# Side-chain swaps in a minibinder for a bacterial cupin

The target, a bacterial cupin type-2 domain-containing protein: MNEVIMSKKNKSLVVKASEGDAFWQPGTIKGNCIAIKVSPWNIPLTGHTVFLHELPKNGTVGEHAHEKEEEIFICLEGKGTITIDDKDFLFRQHDVAYIAPYSKHKIRATSDSPLKYMVIISPTGLEERLKLMGIERKSLNEAPPEPFDSNIGRQDTHGVIKR

The starting binder, 92 residues long: MSKYLTNEELLEKLEDPEFREEMRKKFKEYAEEVKKATGKKKVTQKDLEKYAREQARKSPELMKKYEEAFAILRAIHVGKLLGYFDDIEDDD

Here is the predicted structure of the unmutated complex.
């Protein structure tokens, strides 16, 4: 058996609910957080990045679109509004949103408890930016930092992420 | 000019020994920068990522510079998972 061939294959695993590198995200309110469950950073050949996104009440992900990526959002807890191509949809437990490349979308959390949803995105790689622009959350008990700015360098690009 | 690579593009580049040597050289240069700036004699992957995040928040110009550093860190980290870069110790 060729060991080089075997070393280039993904290994199956379970990432537990409390696991995954987590990062506070910039924005206008505190408590916006992502926790990365699956990405090339732990499964090098994966075609998908999977992360849990937690948005407190009134938290937002501003309007944007992706040139190459499709996304699936799966609401786990709480509720909010997702806007896709200027149309509003209620987004609540077990709702699934599919976001095609170039579709504009934004999310606003509206429930008193945080909106929590899983994001599946393909192709992979955008998690690098989330890791760079965030602040590491070292434990589930850590209080969120005060709101902070992002210096992405393309802040005036109205939501199309190019590569 | 910094460009965001998909993972598929990175995986293709990692097959090239010249690319791997370039990443090794740049990683060592970055690790020395961080050791000098922080006073640490050894730096971990987490130390290197943290320094990049801290610098990137200072200005748009530094964000662009440290996007490039983070791309190097990604290449090394993913490469190690694939069996490359065994010569780069976890302490650095």
């Amino acid at each position: 058996m060729n060991e080089v061939i075997m070393s280039k294959k993904n290994k199956s695993l379970v990432v537990k609910a409390s696991e995954g590198d987590a990062f506070w995200q910039p924005g206008t309110i505190k408590g916006n957080c992502i926790a990365i469950k699956v990405s090339p950073w732990n499964i090098p050949l994966t075609g998908h990045t999977v992360f849990l996104h937690e948005l407190p009440k009134n938290g937002t992900v501003g309007e944007h679109a992706h040139e190459k990526e499709e996304e699936i959002f799966i609401c786990l807890e709480g509720k909010g509004t997702i806007t896709i191509d200027d149309k509003d949809f209620l987004f609540r437990q077990h709702d699934v949103a599919y976001i095609a490349p170039y579709s504009k979308h934004k999310i606003r959390a509206t429930s008193d408890s945080p909106l929590k949803y899983m994001v599946i995105i393909s192709p992979t790689g955008l998690e690098e930016r989330l890791k760079l622009m965030g602040i590491e959350r070292k434990s589930l008990n850590e209080a969120p930092p005060e709101p902070f700015d992002s210096n992405i360098g393309r802040q005036d690009t109205h939501g199309v992420i190019k590569r | 000019m910094s460009k965001y690579l998909t993972n598929e593009e990175l995986l293709e580049k990692l097959e090239d020994p010249e690319f791997r040597e370039e990443m090794r050289k740049k990683f060592k240069e970055y690790a020395e920068e961080v050791k000098k700036a922080t006073g640490k004699k050894k730096v971990t992957q987490k130390d290197l990522e943290k320094y990049a995040r801290e610098q990137a928040r200072k200005s748009p110009e530094l964000m662009k510079k440290y996007e490039e550093a983070f791309a190097i860190l990604r290449a090394i980290h993913v490469g190690k998972l694939l069996g490359y870069f065994d010569d780069i110790e976890d302490d650095d």

The site combines exposed hydrophobic side chains (target Trp41, Leu45 and Leu132) with charged ones (Asp21, Glu128, Lys131, Glu136 and Arg163). Every structure and outcome here is computed, and none is confirmed by experiment. The starting binder is the first working design.

## K3G/A52E

Q: After K3G/A52E, how well does this binder bind?

A: Probably less well. Binder Lys3, in the opening loop, packs against target Arg163; glycine loses that contact and may loosen the loop. In helix 3, position 52 only grazes target Leu132 either way.

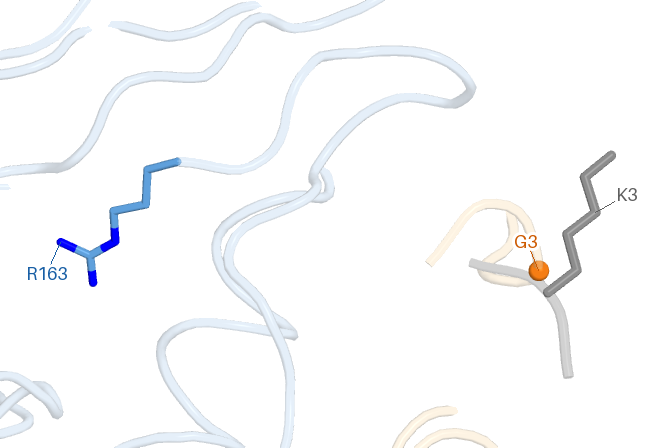
K3G beside target Arg163, with the old side chain gray, the new one orange and target residues blue. The close-ups each come from a single predicted structure, whose polar contacts are dashed; some don't hold up in repeat predictions, and the text doesn't count them.

## L11M/S59L

Q: What happens to binding with L11M/S59L?

A: It is predicted to weaken. In helix 1, Met11 meets target Leu45 as leucine does, and loop position 59 stays peripheral. Binder Tyr4 and Thr6 lose target Arg163, a possible indirect cost.

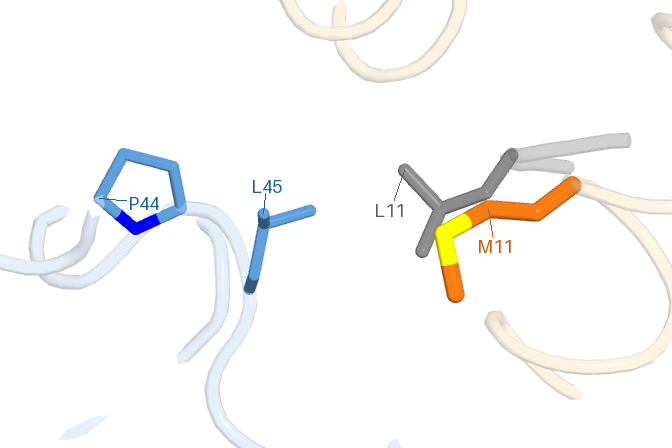
L11M with target Pro44 and Leu45.

## T6E/E15S

Q: Does T6E/E15S outperform the working design?

A: No, predicted binding is on par. Binder Glu6 replaces packing on target Arg163 with salt bridges to it and Lys68, while position 15 stays marginal. Exposed charge pairs may barely repay the water they displace.

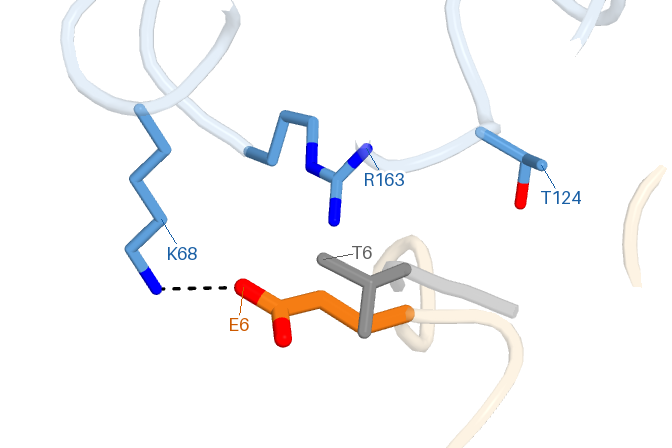
T6E with target Lys68, Thr124 and Arg163.

## E49I/V78I

Q: Does E49I/V78I help, hurt or make no difference?

A: It is neutral in the prediction. Binder Ile49 gains packing on target Trp41, and Ile78 keeps valine's contact with target Pro40. Losing the salt bridge from binder Lys46 to target Asp21 may offset the gain.

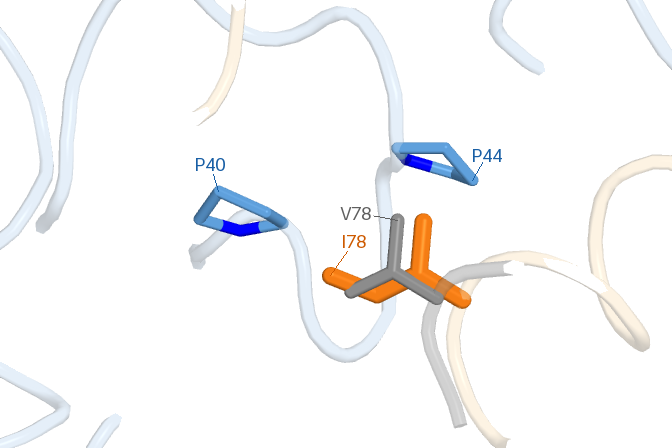
V78I with target Pro40 and Pro44.

## N7L/L11V

Q: How well does the binder hold after N7L/L11V?

A: Probably less well. Binder Asn7 hydrogen-bonds to the backbone of target Pro44, which leucine's side chain cannot do. Leu7 packs on target Leu45 instead, while the shorter Val11 hardly reaches it.

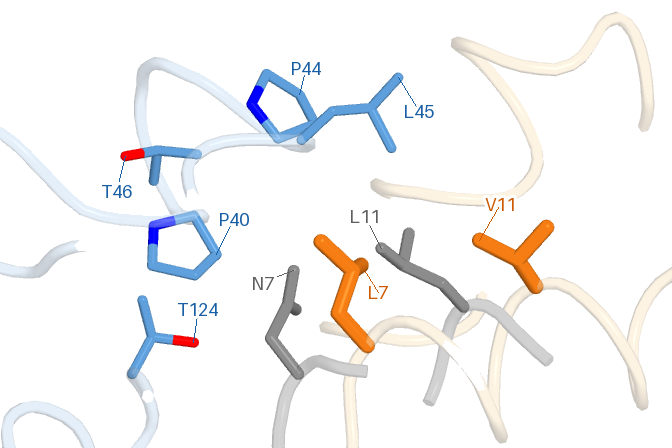
N7L/L11V with target Pro40, Pro44, Leu45, Thr46 and Thr124.

## T6I/A52P/L81M

Q: What does T6I/A52P/L81M do to binding?

A: Predicted binding weakens, although binder Ile6 adds packing on target Pro123 and Met81 on target Trp41. Proline at 52 lacks the amide hydrogen a helix needs, so strain in helix 3 may outweigh those additions.

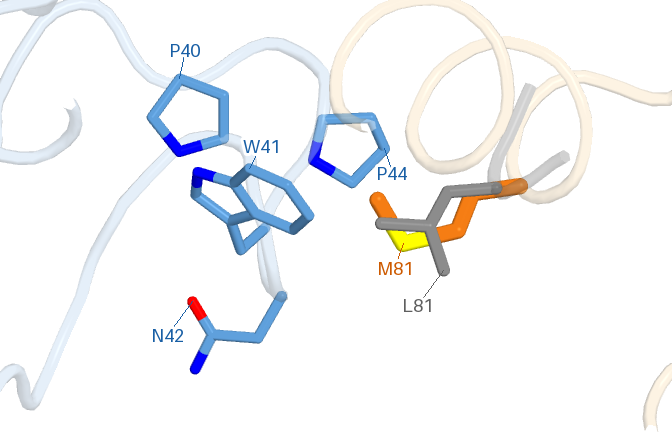
L81M with target Pro40, Trp41, Asn42 and Pro44.

## A52L/R74L

Q: Does A52L/R74L beat the working design?

A: No, predicted binding is far weaker. In helix 4, Leu74 keeps arginine's packing on target Trp41 but loses its salt bridge to Glu128. Binder Leu52 finds no lasting partner, and the binder shifts, perhaps for want of that charge pair.

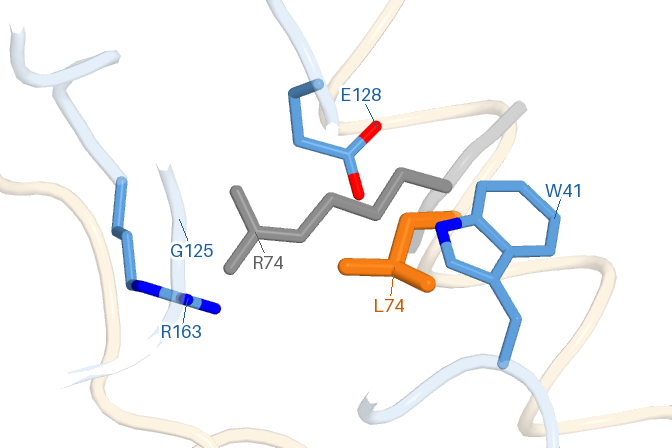
R74L with target Trp41, Gly125, Glu128 and Arg163.

## R57G/F70I/V78K

Q: Is R57G/F70I/V78K helpful, harmful or neutral?

A: Very harmful in the prediction, which cannot place the binder reliably. The swaps remove Arg57's hydrogen bond to the backbone of target Gly134, shrink Phe70 against target Trp41 and Leu132, and put charge where Val78 meets target Pro40. Any could be responsible.

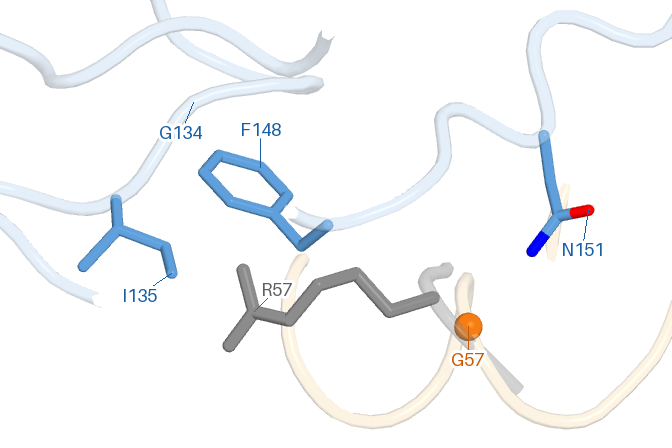
R57G, laid onto the earlier design's pose, with target Gly134, Ile135, Phe148 and Asn151.

## N7G/K46M/E49L

Q: After N7G/K46M/E49L, how well does it bind?

A: Probably less well. Binder Gly7 trades asparagine's contacts for backbone hydrogen bonding with target Thr124, and Leu49 packs on target Trp41. Neutral Met46 forfeits lysine's salt bridges to target Asp21 and Glu136, a plausible cost.

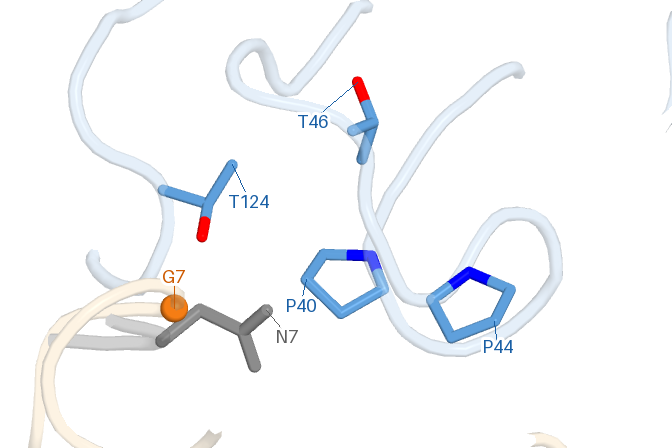
N7G with target Pro40, Pro44, Thr46 and Thr124.

## K46M/F70Q/V78F

Q: What happens if we go with K46M/F70Q/V78F?

A: Predicted binding falls sharply, and no dependable placement emerges. Besides losing binder Lys46's charge, this design puts polar glutamine where Phe70 covers target Trp41 and Leu132, and a bulky ring at 78. The effects cannot be separated.

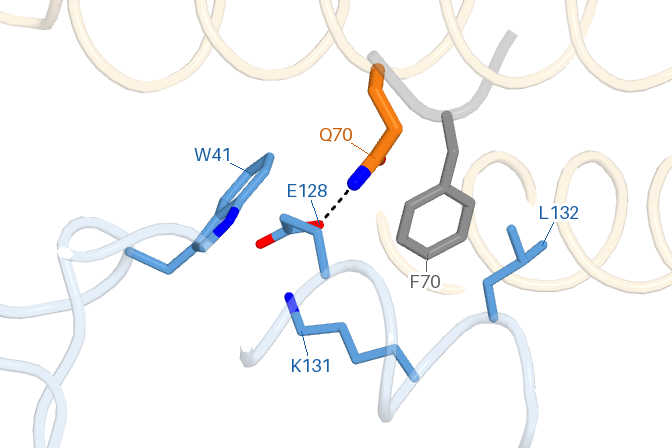
F70Q with target Trp41, Glu128, Lys131 and Leu132.

## Q45R/A71S

Q: Does Q45R/A71S outperform the working design?

A: Yes, it is predicted to, and it becomes the working design. The contacts offer little explanation: binder Gln45 only brushes target Trp41, its arginine replacement sits near the like-charged target Lys131, and position 71 stays marginal. New packing by binder Arg53 on target Lys131 and Ala56 on target Leu132 may contribute.

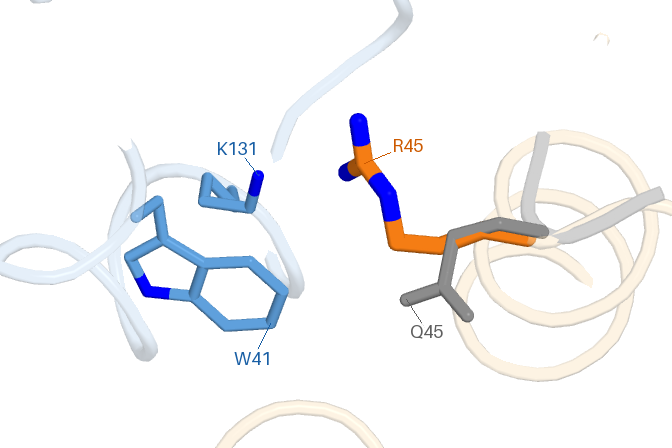
Q45R with target Trp41 and Lys131.

## M63F/F70Y/L82V

Q: Does M63F/F70Y/L82V help, hurt or change nothing?

A: It is predicted to hurt. In helix 4, Phe63 keeps methionine's partners and adds target Met133, Tyr70 keeps phenylalanine's, and Val82 loses target Lys8. Binder Arg53 loses its hydrogen bond to the backbone of target Lys131, so the larger side chains may fit less comfortably.

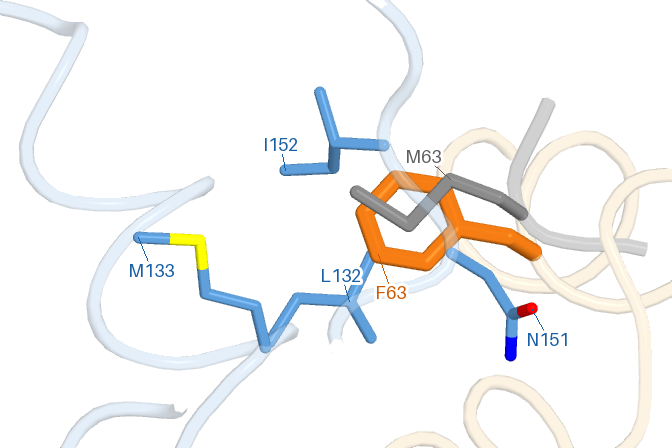
M63F with target Leu132, Met133, Asn151 and Ile152.

## E15K/K46R/E49D

Q: How well does it bind after E15K/K46R/E49D?

A: Probably better, and these swaps join the working design. Binder Arg46 keeps the salt bridge to target Asp21, drops the one to Glu136 and packs on Trp41, a good partner for arginine's flat tip. Binder Asp49 keeps the bridge to target Lys131 and also meets Trp41, while Lys15 loses glutamate's contact with target Ile5. The binder resettles, with Tyr4 hydrogen-bonding to target Thr124, so no single swap earns the credit.

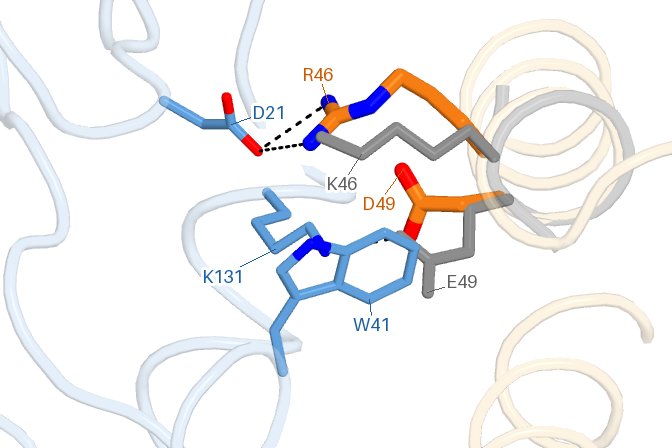
K46R/E49D with target Asp21, Trp41 and Lys131, the old binder laid onto the new pose.

## M63L/H77Y

Q: What happens to binding with M63L/H77Y?

A: It is predicted to weaken greatly. Binder Met63 lies against target Leu132 and Ile152, whereas branched leucine meets only Asn151. Binder Tyr77 contacts target Trp41 in place of histidine's Pro44. Methionine's flexible reach may suit its hydrophobic patch better.

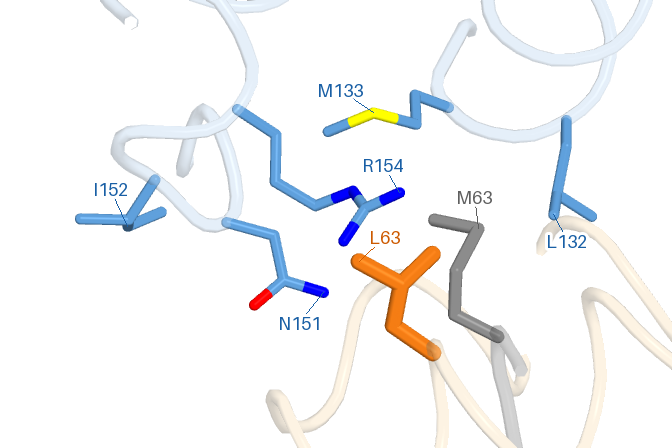
M63L with target Leu132, Met133, Asn151, Ile152 and Arg154.

## Y4F/R45F

Q: Does Y4F/R45F beat the working design?

A: No, predicted binding is far weaker, and the binder moves. Without a hydroxyl, binder Phe4 loses the hydrogen bond to target Thr124 and packs only on Glu128. Binder Arg45 now bonds to the backbone of target Trp41, a residue Phe45 merely skims. Both polar links may matter.

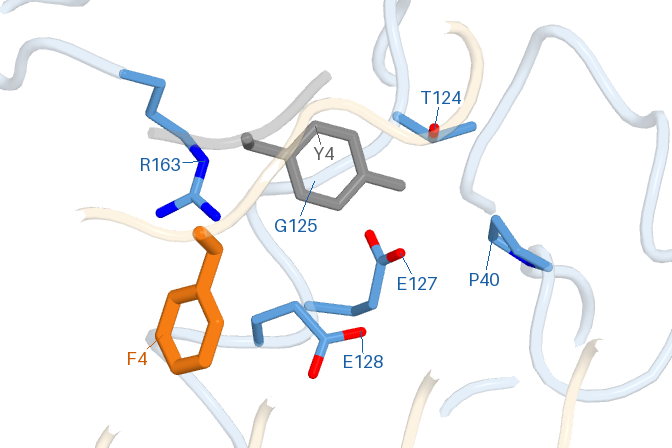
Y4F with target Pro40, Thr124, Gly125, Glu128 and Arg163.

## Y4F/R46K/M63S

Q: Is Y4F/R46K/M63S helpful, harmful or neutral?

A: Very harmful in the prediction, again with a shifted binder. Its Phe4 loses target Thr124, Lys46 loses target Asp21 and Trp41, and the small Ser63 keeps target Ile152 but not Leu132. Y4F recurs, which implicates the hydroxyl without isolating it.

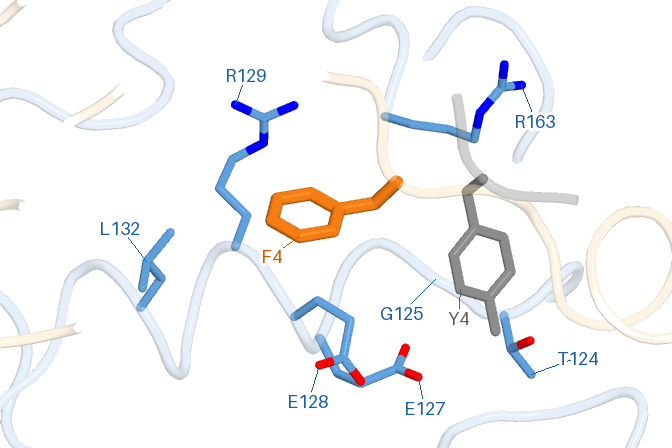
Y4F with target Thr124, Gly125, Glu128, Arg129 and Arg163.

## K15L/R53E

Q: After K15L/R53E, how well does this binder bind?

A: Probably much less well. Binder Arg53 packs on target Phe23 and Lys131 and pairs with Glu136; glutamate retains only the Lys131 packing. Binder Leu15 scarcely reaches target Met6, making the charge reversal the likelier cause.

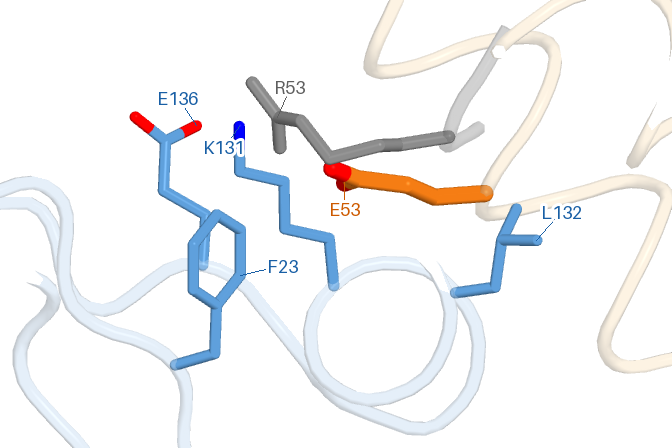
R53E with target Phe23, Lys131, Leu132 and Glu136.

## The resulting design

The best design carries E15K/Q45R/K46R/E49D/A71S. Its interface is confidently modelled, and its predicted binding is far better than the starting binder's.

Its sequence: MSKYLTNEELLEKLKDPEFREEMRKKFKEYAEEVKKATGKKKVTRRDLDKYAREQARKSPELMKKYEEAFSILRAIHVGKLLGYFDDIEDDD

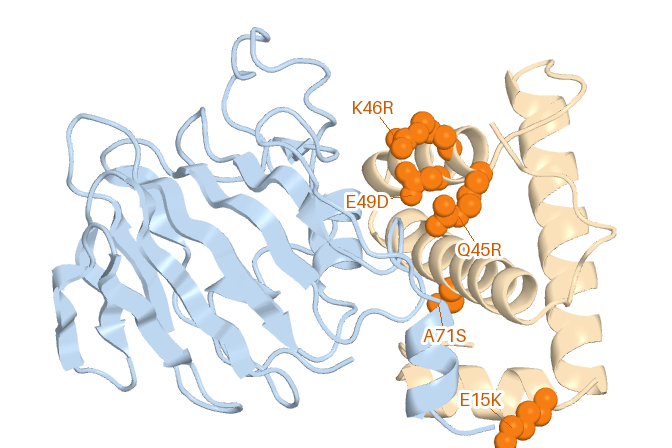
The whole final complex, target pale blue and binder pale orange, with side chains that differ from the start as orange spheres.

## What this target wants

The predictions favor a charged helix 3: Arg45, Arg46 and Asp49 around target Trp41, with binder Arg46, Asp49 and Arg53 pairing with target Asp21, Lys131 and Glu136, respectively. They favor hydrophobic side chains on helix 4, with Met63 and Phe70 on target Leu132, and Val78 and Leu81 on target Pro44 and Leu45. Near the binder's N-terminus, they favor hydrogen bonders: Tyr4 for target Thr124 and Asn7 for the target backbone.

Because swaps come in groups, each preference is an inference. The predictions argue against removing the positive charge at binder positions 46, 53, 57 or 74, dropping Tyr4's hydroxyl, replacing Met63 or Phe70, and putting proline in helix 3.